Student: A phenylalanine stands out at this site, the lone aromatic among aliphatic, polar and charged neighbours. It belongs to the target, a DUF1858 domain-containing protein from Bacillota: MSKVLKLNESILELVTRHPEAVDIMAGLGFHDITKPGMLQTAGRFMTLSKGMKLKRIELETVRLAFEQHGFGIIE

The starting design is a helical minibinder of 80 residues: MVEELVEELFALLRELARLVAKDPEFPEAAARVLEAVDRVLDEVAEEEDEERAERALRRLIRRVKRFIRYVRRQKRRQRQ

Backbone model:
């Protein structure tokens, strides 16, 4: 019912269900993966969990940004 | 240093995506390259040894660069 973010789902799946996630992710520093063509390629295997580890972004930062937009977070 | 290599990798993947978007005839070779990227990024995300992570990323970046050069070469031949 509520919007749900699963940290281990592919970014393509997330954006397909919730297109508004694109802007949230860009604001967190995930701007390359959300560009045209990247969702259909890298977005098939990238996840927010993996991206956070690679970019050294804390879960709390991601959680706050998504919760402000009505998402519930599943780790 | 790992973060910088990841940024370089994603810039290359953006270039690859632009190349294949204009010519969707590279699905299998591109898929194999993307599968390799997925595996290496999984390894790097869990790797505690920064030098190992950097070596894996540099090897991957070289492979992606070689593939991009291949795609560019094939597109030129198709237009001749």

Tutor: That is target F45, which faces the binder's second helix. Every structure and outcome we discuss is a computed view of the interface, with no lab measurement behind it.

Student: The first trial is D38R. Binder D38 lies against target F45 and forms a salt bridge with target K50. Is the variant likely to gain or lose affinity?

Tutor: Likely to gain, so D38R enters the running best. The arginine gives up the salt bridge but still touches F45. Its long side chain may cover the ring better than a short, negative aspartate can.

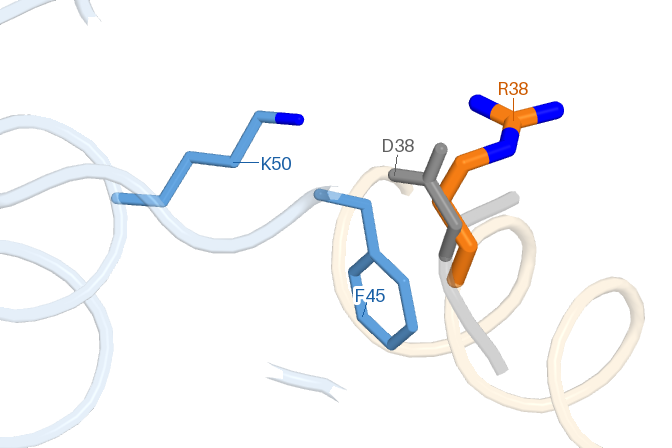
D38R beside target F45 and K50, with the old side chain gray, the new one orange and target residues blue. Throughout, dashed lines are the polar contacts of just the one model drawn; a bond that most other predictions lack is treated as absent in the text.

Student: Binder A21 sits in a loop and has no steady contact with the target. Should I expect A21Y to leave binding intact, or change it?

Tutor: Expect it intact, and the running best stays. The tyrosine reaches target G37 and Q40, but these contacts may be too peripheral to matter.

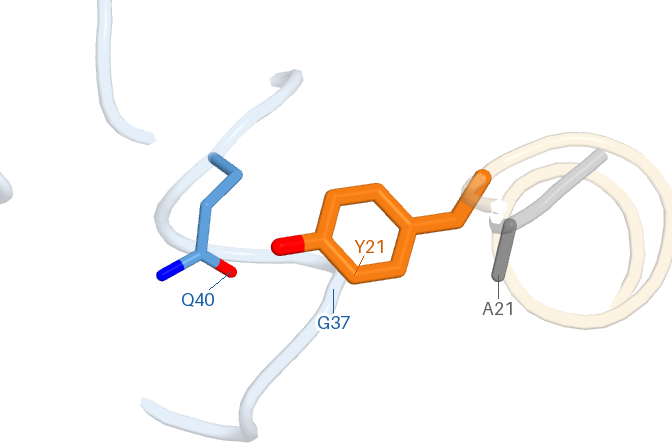
A21Y with target G37 and Q40.

Student: Binder A45, in the second helix, touches target K53 and L54. Predict the effect of A45S on complex formation.

Tutor: It is predicted to be about the same, so alanine remains. Serine touches the same residues, suggesting that a small hydroxyl fits but adds little.

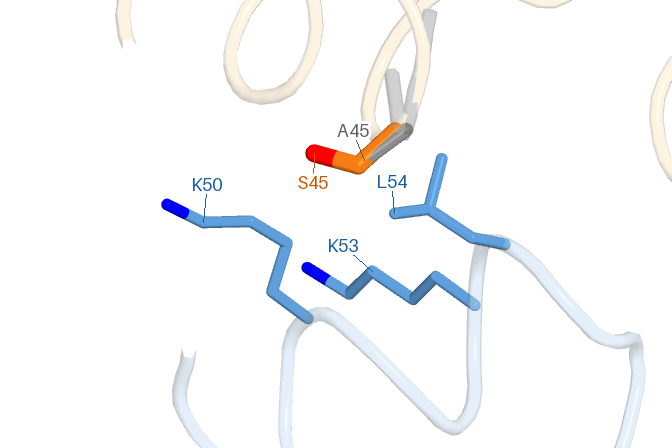
A45S with target K50, K53 and L54.

Student: In the running best, E3 of the first helix only grazes target L54 and K55. Assess whether E3R is likely to gain or lose affinity.

Tutor: Likely neither, and it is not kept. The arginine rests against K55. Since reversing the charge makes so little difference, charge here probably contributes little.

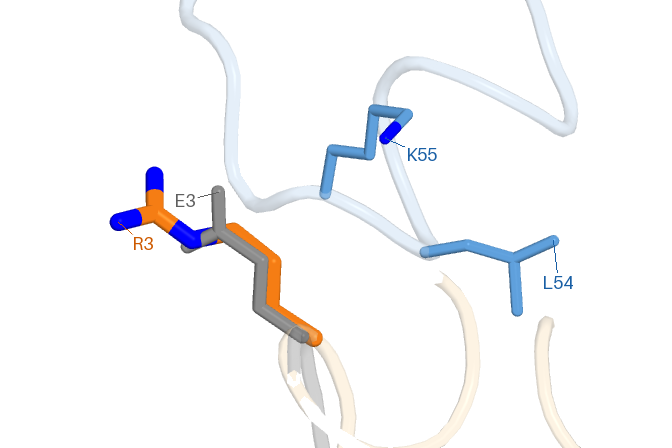
E3R near target L54 and K55.

Student: Binder R14, also in the first helix, lies against target K35 and M38. Should I expect R14A to change binding?

Tutor: Predicted binding stays intact, and the running best keeps arginine. Alanine still touches both residues, so the far end of the arginine appears dispensable.

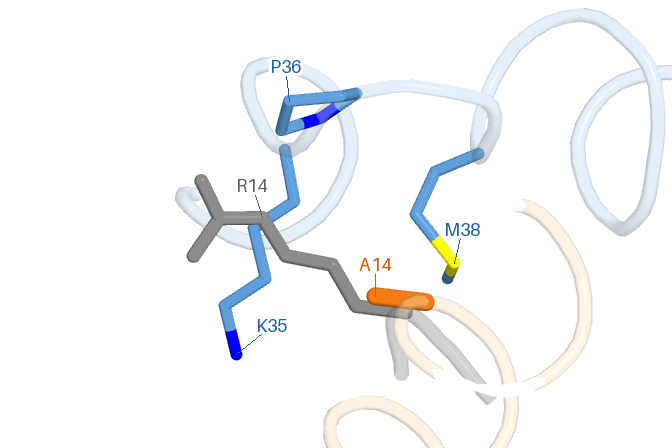
R14A with target K35, P36 and M38.

Student: R14E puts an acid in place of that arginine beside target K35 and M38. What is the prediction for complex formation?

Tutor: Essentially unaffected, so it is not carried forward. Glutamate keeps both contacts and adds a salt bridge with K35. Water competes for charged groups at a surface, which may explain why the pairing brings no clear benefit.

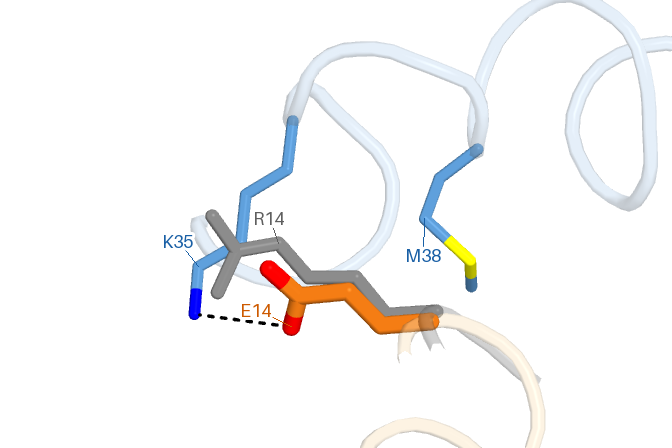
R14E with target K35 and M38.

Student: E3Q removes the charge from the binder glutamate that skims target L54 and K55. Is affinity likely to rise or fall?

Tutor: It probably holds, and E3 stays. Glutamine contacts target K55 and R56. Negative, positive and neutral side chains fare alike here, which suggests a permissive position.

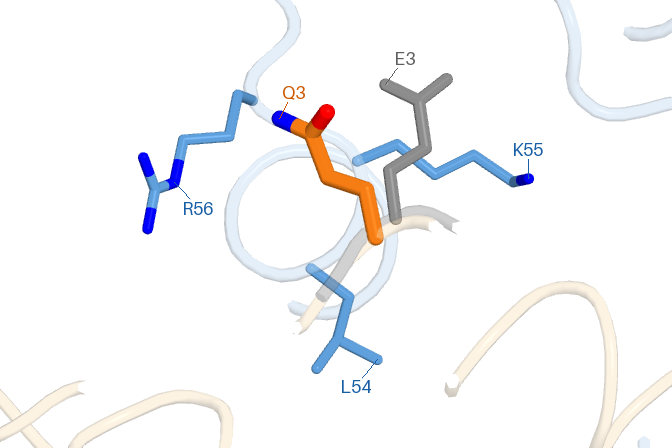
E3Q near target L54, K55 and R56.

Student: Binder A11, in the first helix, makes no lasting contact with the target. Would you expect A11S to leave binding intact?

Tutor: Yes, that is the prediction, and the running best is unchanged. Serine finds no partner on the target either, so the interface presumably has little to respond to.

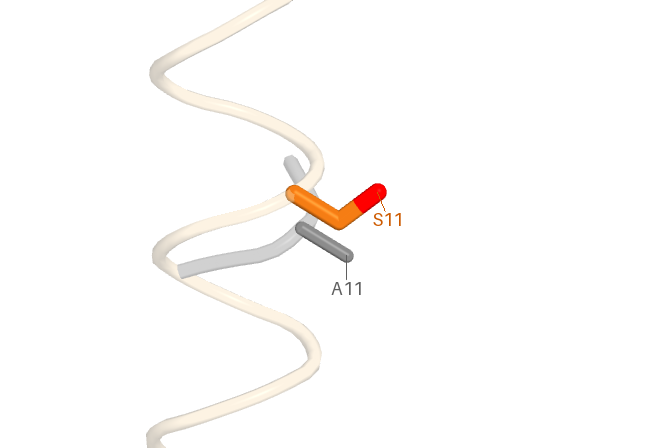
A11S, with no target residue close enough to be drawn.

Student: Binder V44, in the second helix, sits against target L54. Predict what V44L does to complex formation.

Tutor: Complex formation is predicted to be strongly disfavoured, so valine stays. Leucine hardly reaches L54, and binder A45 loses its own contact with that residue. The longer, differently branched side chain probably disturbs a close fit, even though both are hydrophobic.

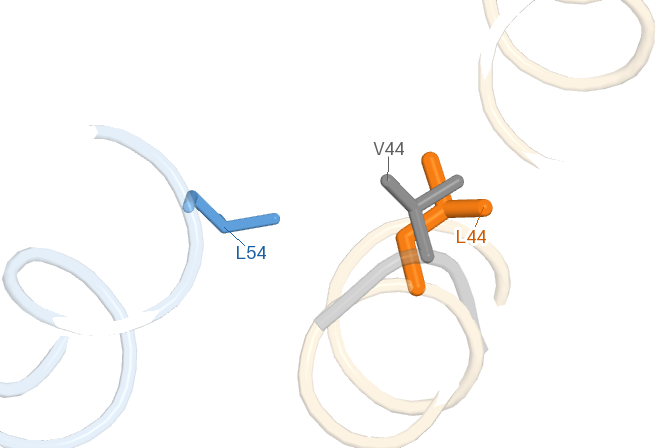
V44L beside target L54.

Student: Binder L41, a turn earlier, also touches target L54. Is L41M likely to gain or lose affinity?

Tutor: Likely to lose a great deal, and it is dropped. Methionine meets target F45 instead of L54, while binder A45 loses target K53. The flexible chain seems to settle elsewhere, leaving this patch less well covered.

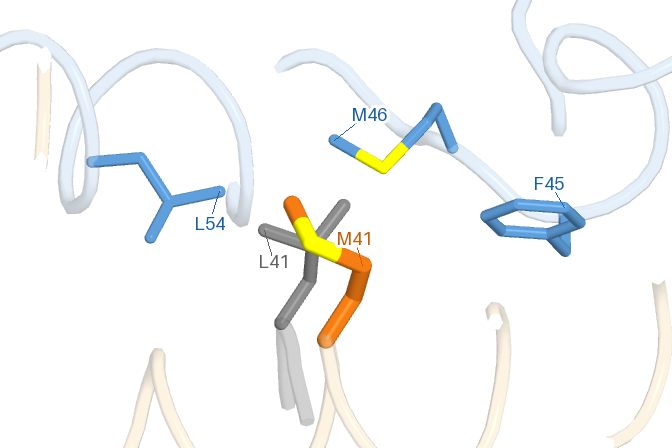
L41M with target F45, M46 and L54.

Student: Binder L34, earlier in the same helix, rests on target T41. Should I expect L34Q to change binding?

Tutor: Expect a change for the worse, so leucine remains. Glutamine contacts target F45 in place of T41, and binder L13 loses target M38. A polar amide may be a poor substitute for leucine's nonpolar surface, with effects reaching the first helix.

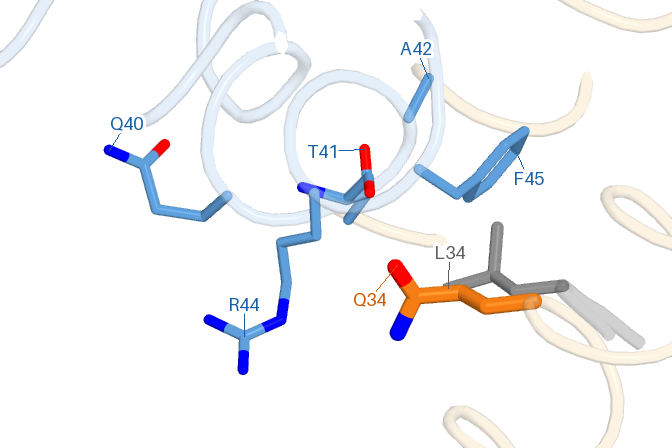
L34Q among target Q40, T41, A42, R44 and F45.

Student: L34S replaces that same leucine on target T41 with a small polar residue. What do you predict for complex formation?

Tutor: It is predicted to be heavily disfavoured, and the running best stands. Serine only brushes target F45, and binder A17 loses target G37. Giving up bulk as well as hydrophobicity probably explains why it fares worse than glutamine.

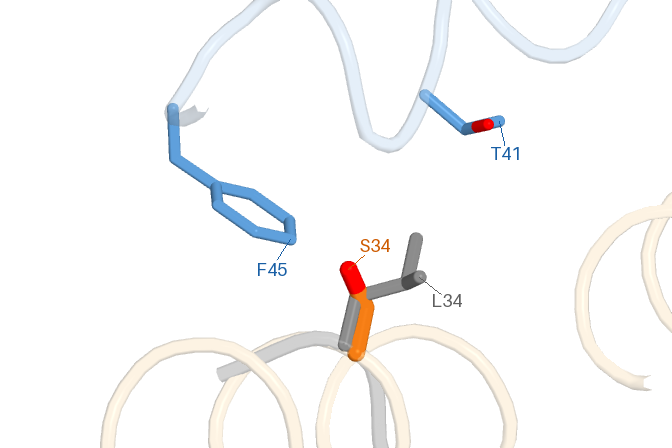
L34S with target T41 and F45.

Student: R14K keeps the positive charge where the binder meets target K35 and M38. Assess its likely effect on affinity.

Tutor: Affinity probably holds, so R14 remains. Lysine touches M38 and forms a salt bridge with target D32, while binder F10 gains target I33. With alanine, glutamate and lysine all comparable to arginine, no particular charge pairing seems necessary here.

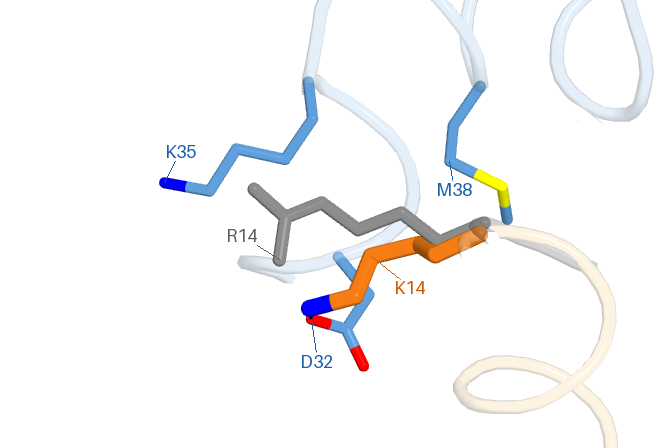
R14K with target D32, K35 and M38.

Student: L34G removes the binder side chain that touches target T41. Should I expect binding to stay intact or change?

Tutor: Expect it to change greatly for the worse, and leucine is retained. The binder cannot be placed on the target with confidence, so there are no contacts to interpret. Lost nonpolar bulk would fit all the substitutions here, and glycine may also loosen the helix.

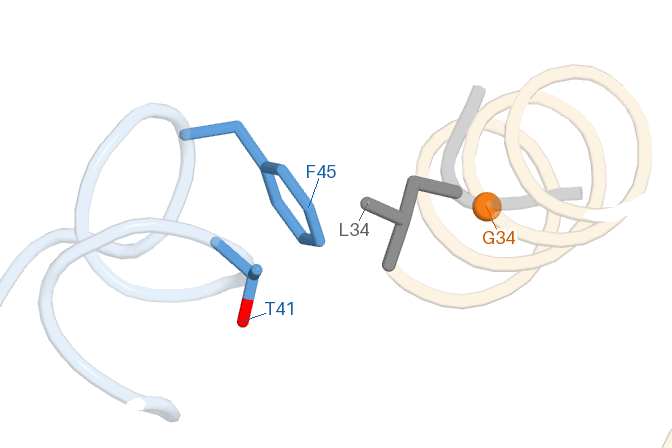
L34G with target T41 and F45.

Student: L41F puts an aromatic ring where the binder's leucine meets target L54. Predict the outcome for complex formation.

Tutor: It is predicted to be disfavoured, so L41 stays. Phenylalanine keeps L54 and reaches target M46, but binder F10 loses M46. The ring may crowd F10 out. Taken with methionine, this suggests that leucine's shape matters beyond its hydrophobicity.

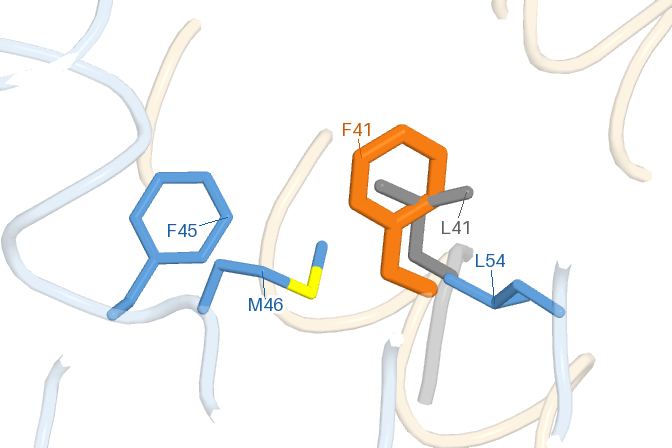
L41F with target F45, M46 and L54.

Student: A45I enlarges the binder alanine lying against target K53 and L54. Is it likely to gain or lose affinity?

Tutor: Likely to gain, and A45I joins D38R in the running best. Isoleucine keeps both contacts and adds target K50. Binder V6 gains target L54, although binder E46 loses its salt bridge with K53. Lysines have long hydrocarbon stems, and isoleucine probably covers them in a way that alanine and serine cannot.

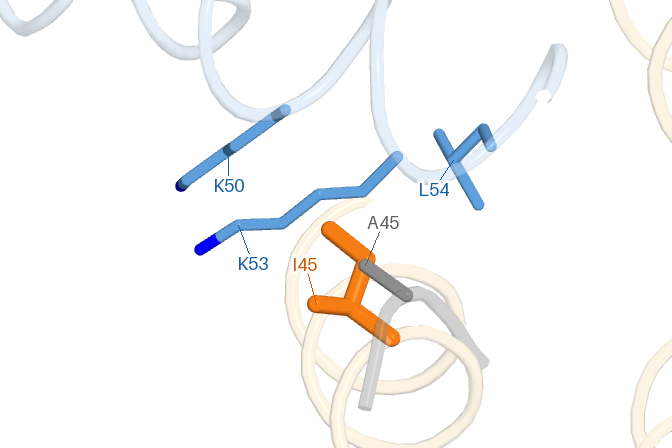
A45I with target K50, K53 and L54.

Student: Binder V37, in the second helix, touches target F45. Should I expect V37F to leave binding intact, or change it?

Tutor: Predicted binding becomes much worse, so valine is kept. The new ring still touches F45, and the contacts do not explain the loss. It may simply be too large for the space.

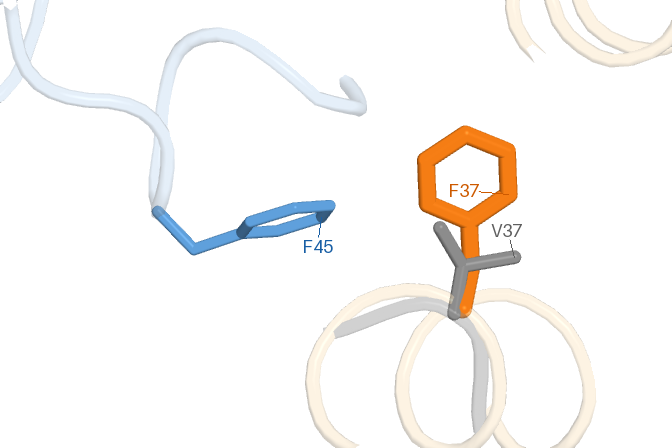
V37F beside target F45.

Student: Binder E50, in the third helix, makes only glancing contact with target R56. Predict how E50Q affects complex formation.

Tutor: It is predicted to leave it about the same, and the mutation is not adopted. Glutamine also just skims R56, probably too loosely for charge to count.

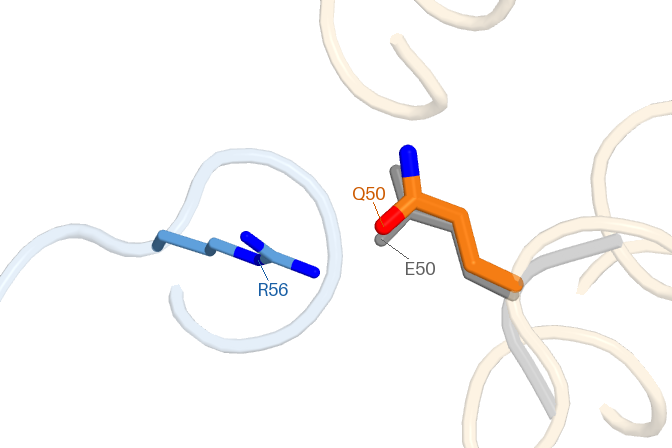
E50Q near target R56.

Student: Which design comes out best overall?

Tutor: The one carrying D38R/A45I. Its predicted binding is far better than that of the start, and its interface is modelled with confidence. Its sequence is: MVEELVEELFALLRELARLVAKDPEFPEAAARVLEAVRRVLDEVIEEEDEERAERALRRLIRRVKRFIRYVRRQKRRQRQ

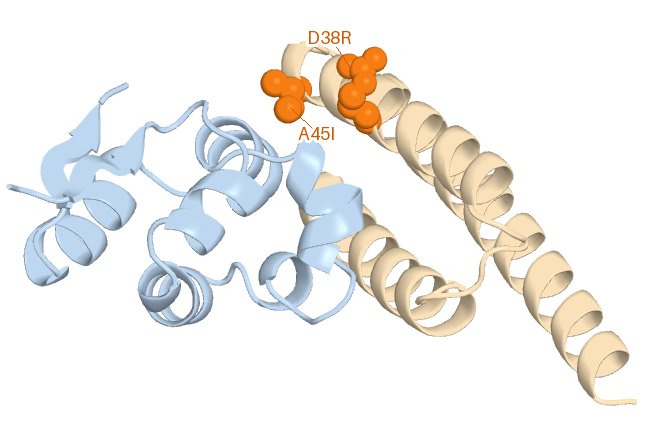
The whole final complex, with the target pale blue, the binder pale orange and the D38R/A45I side chains as orange spheres.

Student: So what does this target want from a binder?

Tutor: The predictions favour a closely fitted, largely aliphatic face on the binder's second helix: L34 against target T41, V37 against target F45, and L41 and V44 against target L54. Alongside these, they favour arginine at binder position 38 over target F45, and isoleucine at position 45 against target K50, K53 and L54. Each of those mutations comes out ahead despite costing a salt bridge, while binder D42 still pairs with target K50.

On the first helix, binder V6 meets target L54, binder F10 meets target D32, I33 and M46, and binder L13 and A17 meet target M38 and G37 respectively, though no mutation tests them. Binder positions 3, 11, 14, 21 and 50 tolerate the substitutions tried, and an extra contact or salt bridge there brings no predicted gain. The predictions favour avoiding polar or tiny residues at position 34, and preserving the shapes at 37, 41 and 44, where even the hydrophobic replacements tried weaken modelled binding.